# Designing a nanobody against a Tol-pal system-associated acyl-CoA thioesterase

Target, a Tol-pal system-associated acyl-CoA thioesterase from Alphaproteobacteria: MLHRFECRVYYDEVDFGGIVYYANYLKYIERARTEYVRDLGVDQTVLKDQGLVFAVKKLDADYLRPAKFDDVIRVETGLSAVTGARFFMEQNIWRKDEHLFACAVTIVCLTDLGKPARIPAEIRRKLQKNCA

Starting nanobody, numbered sequentially along the chain: QVQLQESGGGLVQAGGSLRLSCATSTHLRSLSKVAWFRQAPGKEREFVAVLNPRFDLTDYANSVKNRFTISRDNAKNTVYLQMNSLKPEDTAVYYCAARPRIGYPYDSESAYNWGQGTQVTVSS

In silico complex, binder last:
């Protein structure tokens, strides 16, 4: 399932050259991931009560064209694979038909002590149903 | 846009081996998936194996597990299918397919590019 999240680029997100500061792309895709898991019915507060959290393990990003002040951008999120402790997403940012940013994201399930843990079975099933 | 060219098909006796190649017109890191499918006469096209180059993940159809291995050579922009312990039921046209990661809107069908196929015939 392909998930879409829209936002507008505001002044505090652009740098000296009038384009989005590179780190802010990570915030856009993080917001999109939050809404993605919410829309799947995954309640991260329940996960936290079990002593578990989802964390970013790895990002592999390509900055293709700059986003600018007042752009309306669209983050598209697709789930590529799920294992026992990890899931893998491809997240892309568009302005209309222009591809601005592409990122391969590895998410890992961790304990409170930062050790890898298995994704709870109910959550893993919800994720697996949405693998492309 | 992404061009795929299969090679390495042919006639082989049961129990033999073949290695198929799929040369891509782009770097493998620009692809989200490269997969092999096959189609026997009078049958529907079926999945054989897939590689996700960015995550380095592979998967196989149950009918070929432990006999077929998908691999790659990034320098040659080529994905391979090593087929061992071949059986007559492996006889089919084998197709390479790839999904681009960049430059295309994500959708299920228009995102895949297909090669023209290579014939594999396994005689008893």
């Amino acid at each position: 399932m392909l998930h879409r999240f829209e936002c507008r680029v505001y002044y505090d997100e652009v740098d000296f050259g009038g384009i989005v500061y590179y780190a802010n792309y990570l915030k856009y895709i993080e917001r999109a991931r939050t809404e993605y898991v919410r829309d799947l019915g995954v309640d991260q507060t329940v996960l936290k009560d079990q002593g578990l959290v989802f964390a970013v393990k790895k990002l592999d990003a390509d900055y293709l064209r700059p986003a600018k002040f007042d752009d309306v951008i669209r983050v598209e999120t697709g789930l590529s694979a799920v294992t026992g402790a990890r899931f893998f997403m491809e997240q892309n940012i568009w302005r209309k038909d222009e591809h601005l940013f592409a990122c391969a994201v590895t998410i890992v399930c961790l304990t409170d002590l930062g050790k890898p843990a298995r994704i709870p079975a109910e959550i893993r099933r919800k994720l697996q149903k949405n693998c492309a | 846009q992404v061009q795929l060219q299969e090679s390495g098909g042919g006639l082989v006796q049961a129990g033999g081996s073949l290695r198929l190649s799929c040369a891509t017109s782009t770097h493998l890191r620009s692809l989200s998936k490269v997969a092999w499918f096959r189609q026997a006469p009078g049958k529907e096209r079926e999945f054989v194996a897939v590689l996700n180059p960015r995550f380095d993940l592979t998967d196989y159809a149950n009918s070929v597990k432990n006999r077929f291995t998908i691999s790659r050579d990034n320098a040659k922009n080529t994905v391979y299918l090593q087929m061992n312990s071949l059986k007559p039921e492996d006889t089919a046209v084998y197709y390479c397919a790839a999904r681009p990661r960049i430059g295309y809107p994500y959708d299920s069908e228009s995102a895949y590019n297909w090669g023209q196929g290579t014939q594999v015939t396994v005689s008893s």

All structures and binding effects described here come from computational prediction, not laboratory testing.

## The binder's CDR loops

Trial 1 combines F55L in CDR2 with G103S in CDR3. The starting design, our first incumbent, has no reliable pose, so neither original residue has known contacts. With these mutations, predicted binding appears diminished. The pose remains uncertain and offers no explanation.

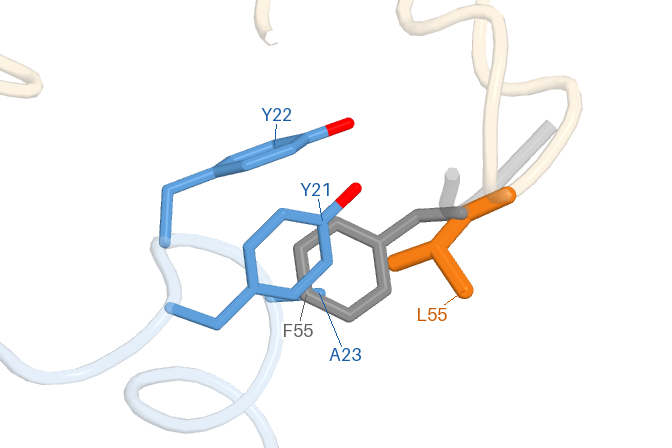
F55L near target Y21, Y22 and A23, with the old binder laid onto the new pose, the old side chain gray, the new one orange and target residues blue. Dashes in these pictures mark polar contacts in a single prediction; the text counts only contacts that most of the models share.

Trial 2 makes S32R in CDR1, where the serine likewise has no assignable partner. In terms of predicted binding, this is a step backward. Arginine adds bulk and charge, but without a dependable pose the cause is unclear.

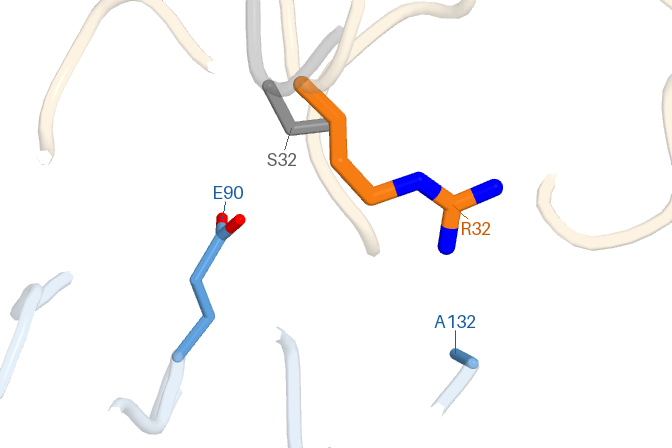
S32R beside target E90 and A132.

Trial 3 pairs R54P in CDR2 with P105S in CDR3, again at positions without established contacts. The variant's modelled hold on the target is firmer, and it becomes the incumbent. A credible pose emerges, with binder P54 grazing target E90 and A104 and binder S105 grazing target W94. Such light contacts suggest that adding one proline and removing another acts through loop shape, though neither mutation can be credited alone.

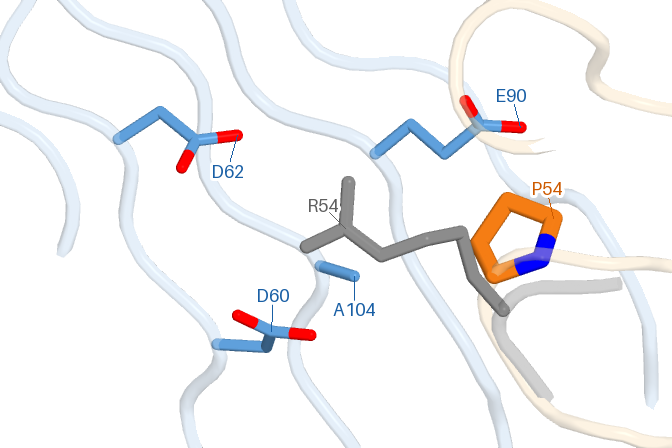
R54P with target D60, D62, E90 and A104.

## The target's strand surface

Trial 4 makes R101N in CDR3, replacing an arginine that lies against target E90 and forms a salt bridge with it. The mutation is predicted to confer greatly diminished binding. The pose becomes unreliable, probably because the short, neutral asparagine cannot reproduce the charge pairing.

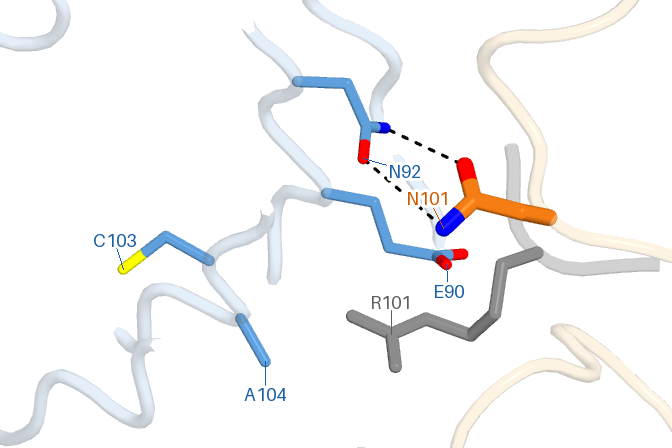
R101N with target E90, N92, C103 and A104.

Trial 5 tests F55Y. The binder's phenylalanine rests on a patch formed by target S80, F88, M89, E90 and A104. The predicted result is much poorer binding. No dependable pose survives the addition of a hydroxyl, which suggests that this partly nonpolar site has little room for it, or no partner to repay its burial.

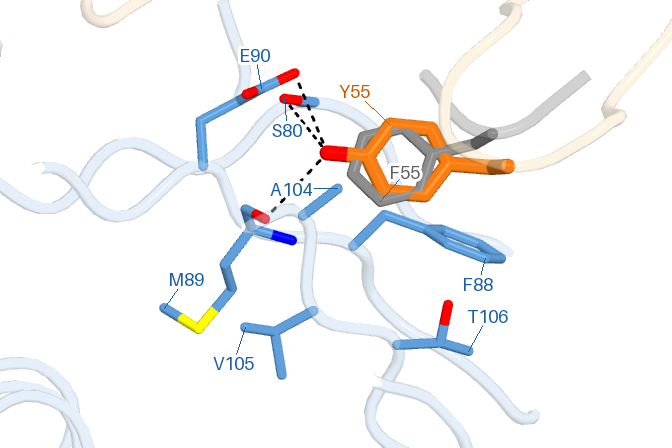
F55Y with target S80, F88, M89, E90 and A104.

## CDR3 and its neighbours

Trial 6 makes S105W, enlarging a serine that only brushes target W94. The mutation is predicted to be affinity-reducing. The tryptophan merely skims target L2, while binder G103 loses its backbone hydrogen bond to target W94 and binder Y104 leaves target N92 and A102. The large ring seems to unseat its neighbours.

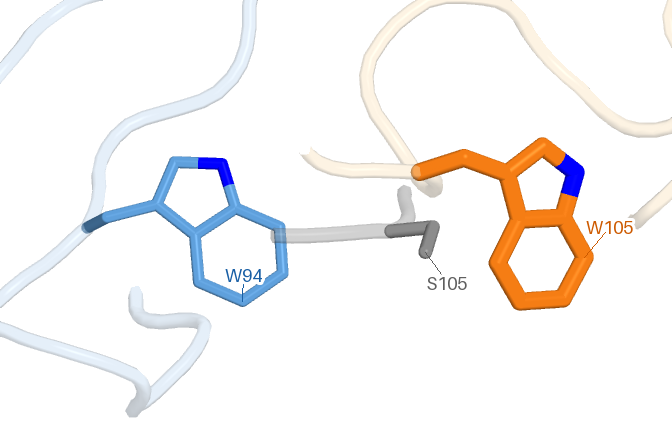
S105W beside target W94.

Trial 7 combines R99K and G103A. Binder R99 lightly touches target A132, and binder G103 makes the backbone hydrogen bond to target W94. With both mutations, predicted binding appears essentially unaffected, so the incumbent stays. Lysine keeps the light contact and alanine leans on target N92, but binder I102 loses contact with target S80 and its backbone hydrogen bonds to target E90 and N92. Gains and losses may offset each other.

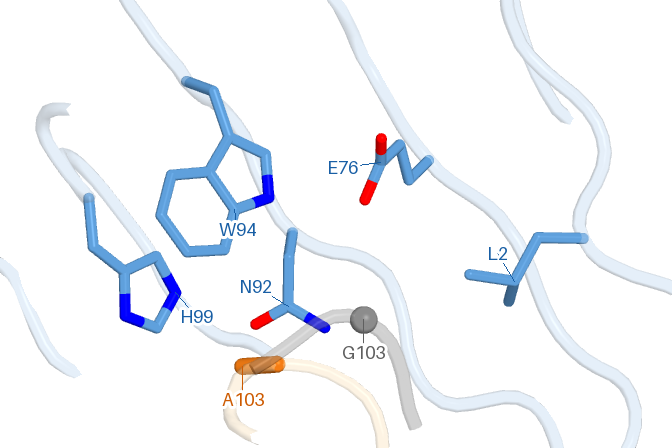
G103A with target L2, E76, N92, W94 and H99.

Trial 8 changes the same glycine, bonded to target W94, by G103D alone. In terms of computed binding, this is a step backward from the incumbent. The variant cannot be placed reliably. The turn may accommodate little more than a methyl group, and the nearby target E76 could also repel aspartate.

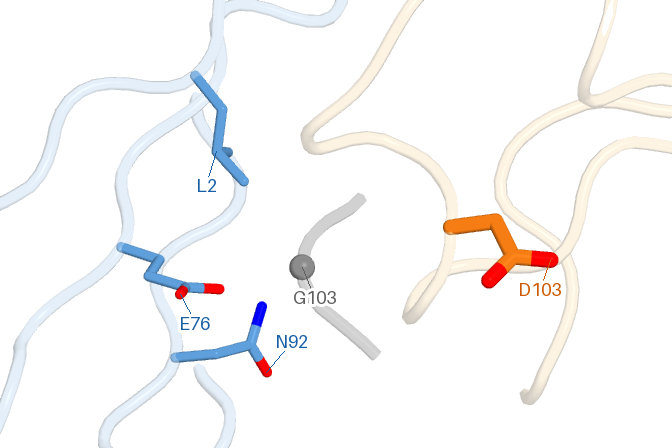
G103D with target L2, E76 and N92, the variant laid onto the earlier design's pose.

Trial 9 pairs Y104F with S105V. The binder's tyrosine lies against target N92, H99 and A102, and its serine brushes target W94. The modelled hold is neither firmer nor looser, and neither mutation is kept. Both new residues retain these contacts, suggesting that the tyrosine hydroxyl is dispensable and a modest side chain fits at 105. Elsewhere, binder R99 gains a hydrogen bond to the target A132 backbone, while binder R29 loses its salt bridge to target D60.

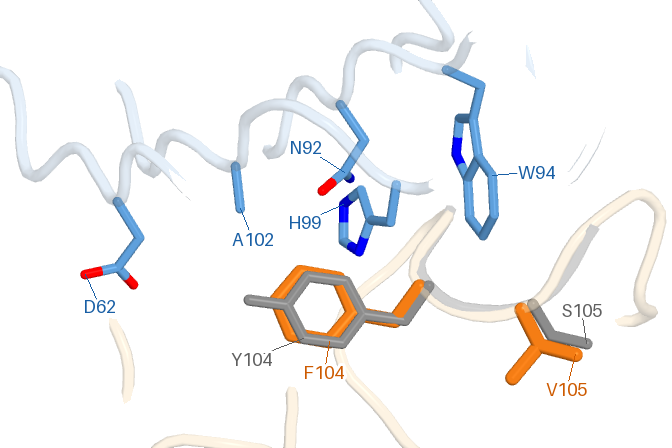
Y104F and S105V with target D62, N92, W94, H99 and A102.

## CDR1, CDR3 and the target's polar residues

Trial 10 combines R29T and G103N. Binder R29 forms salt bridges with target D60 and D62, and binder G103 bonds to target W94. The pair is predicted to confer diminished binding. Neither replacement keeps a steady contact, and the pose shifts, moving binder I102 from target S80 and E90 to W94 and H99. Lost charge pairing, a crowded turn or both could be responsible.

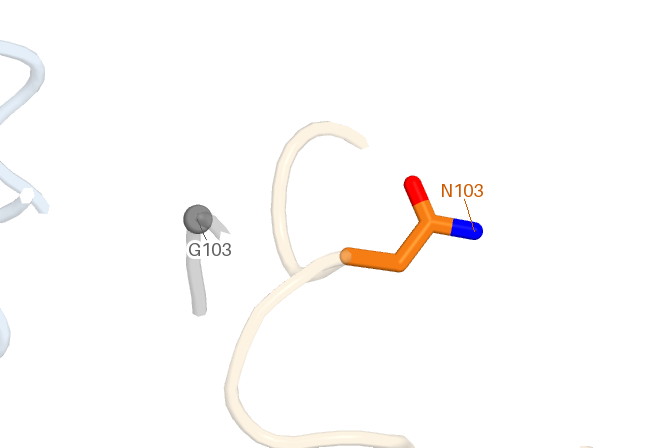
G103N with the old binder laid onto the new pose and no target residue close enough to draw.

Trial 11 makes S32Y, replacing a serine that now hydrogen-bonds to target E90. The forecast is much poorer binding. The pose is no longer trustworthy. Tyrosine also carries a hydroxyl, but probably holds it too far from the backbone, on a ring too large for the space.

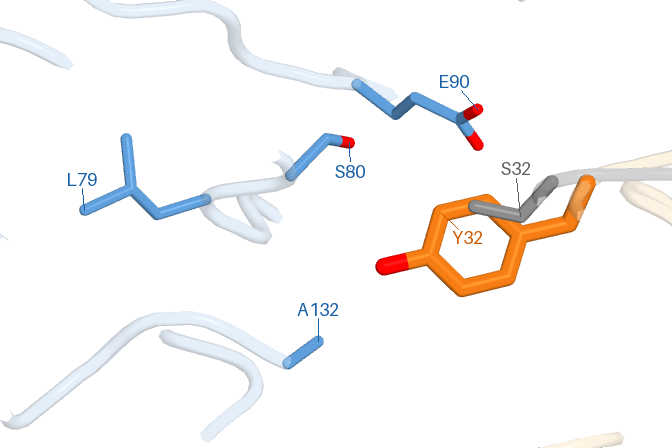
S32Y with target L79, S80, E90 and A132.

## The target's strands opposite CDR2 and CDR3

Trial 12 tests Y104W alone, at the binder ring resting on target N92, H99 and A102. It is predicted to be affinity-enhancing and is carried forward. Tryptophan stays against target H99 and A102 and forms a hydrogen bond with target N92, although binder Y106 loses contact with target R74. The indole likely suits this site by combining a broad face with an NH donor.

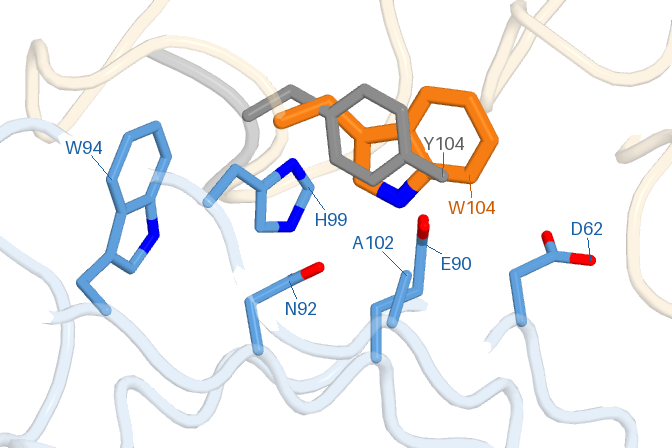
Y104W with target D62, E90, N92, W94, H99 and A102.

Trial 13 makes N52W in CDR2, where asparagine scarcely reaches target S80 and A81. With this mutation, predicted binding appears enhanced, and the variant becomes the incumbent. Tryptophan covers target A81 and hydrogen-bonds to the target S80 backbone. It seems to fill unused space while satisfying an exposed polar group.

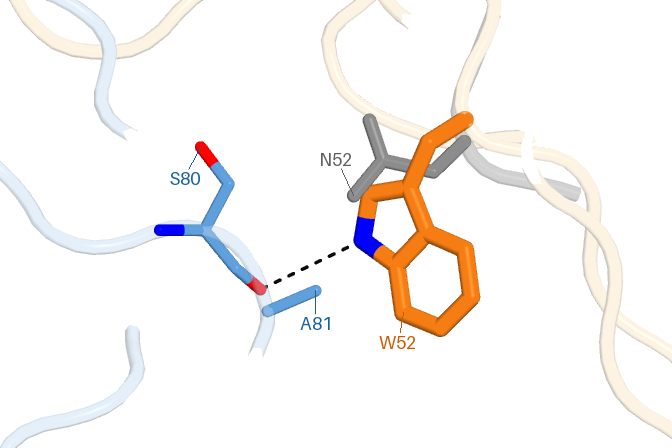
N52W beside target S80 and A81.

## Around target E90

Trial 14 tests S32L, again replacing the binder's hydrogen-bond donor to target E90. In terms of predicted binding, it is a large step backward. Leucine touches the glutamate but cannot hydrogen-bond to it. Binder W52 and I102 lose their interactions with target S80, and binder F55 leaves target E90. Since arginine and tyrosine also fare badly here, small size probably matters alongside polarity.

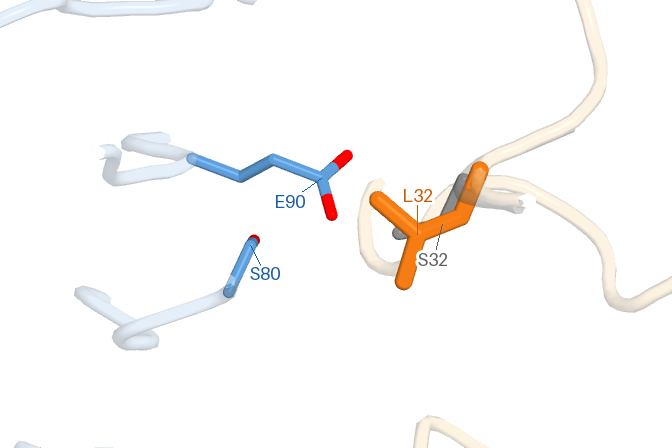
S32L beside target S80 and E90.

Trial 15 makes I102F. The binder's isoleucine nestles among target L2, G78, S80, E90 and A132, while its backbone hydrogen-bonds to target E90 and N92. The variant's modelled hold is far looser. The pose shifts and phenylalanine lands on target H99. Binder G103 and W104 lose their hydrogen bonds, and W104 also parts from target H99. The rigid ring apparently cannot fit the isoleucine's niche.

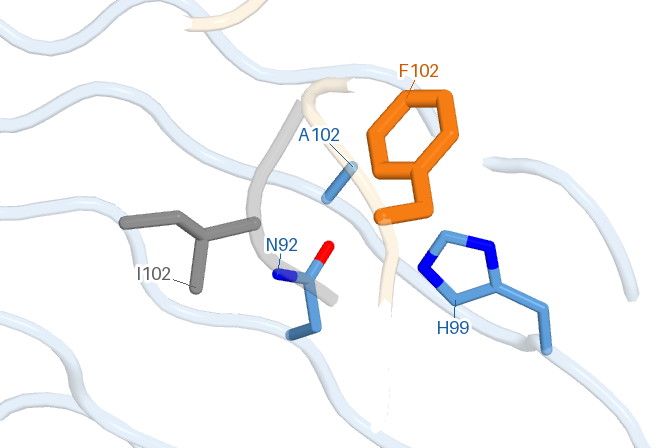
I102F with target N92, H99 and A102, the old binder laid onto the new pose.

Trial 16 tests P54I, where the binder's proline lightly touches target D60, E90 and A104. The mutation is predicted to confer no appreciable change in binding, so proline stays. Isoleucine sits more fully against target D60 and A104, but binder S32 loses its hydrogen bond to target E90. The two effects may cancel.

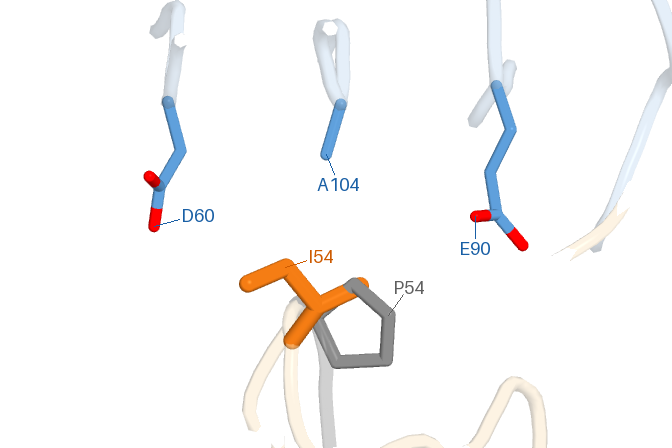
P54I with target D60, E90 and A104.

## The flanks of the binder's loops

Trial 17 makes Y106G in CDR3, removing a ring that has no persistent target contact in the incumbent. The prediction is that binding is about the same, and the mutation is not kept. Glycine makes no steady contact either, consistent with a position outside the working interface.

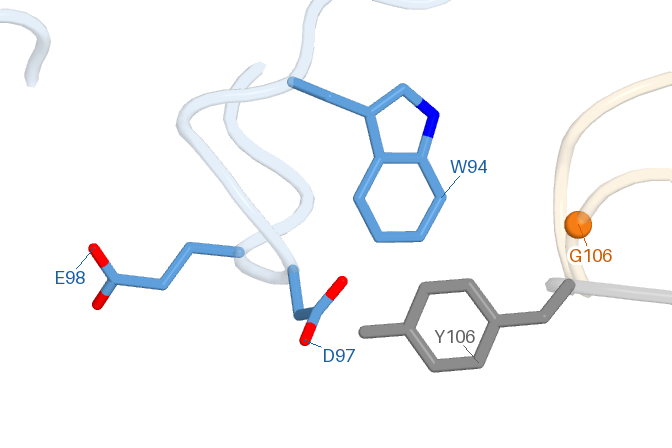
Y106G with target W94, D97 and E98.

Trial 18 pairs F55W with G103L. Binder F55 covers target S80, F88, M89, E90 and A104, and binder G103 bonds to target W94. The pair is predicted to be strongly affinity-reducing. Tryptophan keeps the same partners, but leucine finds none and the pose shifts. Binder I102 leaves target S80 and A132, and binder W104 loses its bond to target N92. These CDR3 losses hint at crowding by leucine, though the two mutations cannot be separated.

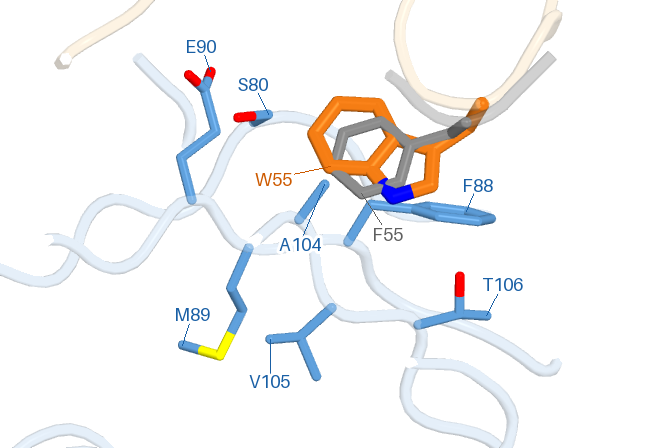
F55W with target S80, F88, M89, E90 and A104.

## What the target wants from a binder

The best design carries N52W, R54P, Y104W and P105S. It has a confidently modelled interface and far better predicted binding than the start.

Final sequence: QVQLQESGGGLVQAGGSLRLSCATSTHLRSLSKVAWFRQAPGKEREFVAVLWPPFDLTDYANSVKNRFTISRDNAKNTVYLQMNSLKPEDTAVYYCAARPRIGWSYDSESAYNWGQGTQVTVSS

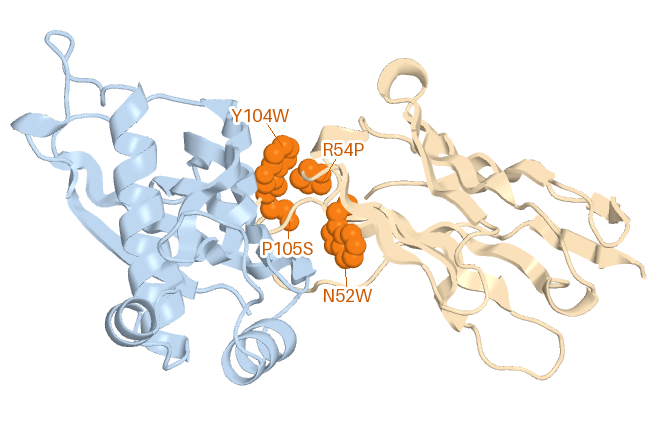
The final complex, with the target pale blue, the binder pale orange and side chains that differ from the start shown as orange spheres.

The predictions favor a binder that meets target E90 with a small hydrogen-bond donor at 32, arginine at 101 and the backbone of I102, whose branched side chain fits the adjacent niche. Binder F55 covers the patch around target F88, supported by binder L57, and binder R29 pairs with target D60 and D62, although its contribution is never isolated.

Tryptophan is favored at binder positions 52 and 104, where it can both cover surface and hydrogen-bond, to target S80 and N92 respectively. Glycine at binder 103 preserves the backbone bond to target W94, and only alanine, tested alongside another mutation, seems tolerated in its place. Binder positions 54, 99 and 106 allow some latitude.

The predictions argue against larger residues at binder 32, a hydroxyl on the ring at 55, loss of the charge at 101, an aromatic ring at 102, anything beyond alanine at 103 and a bulky ring at 105.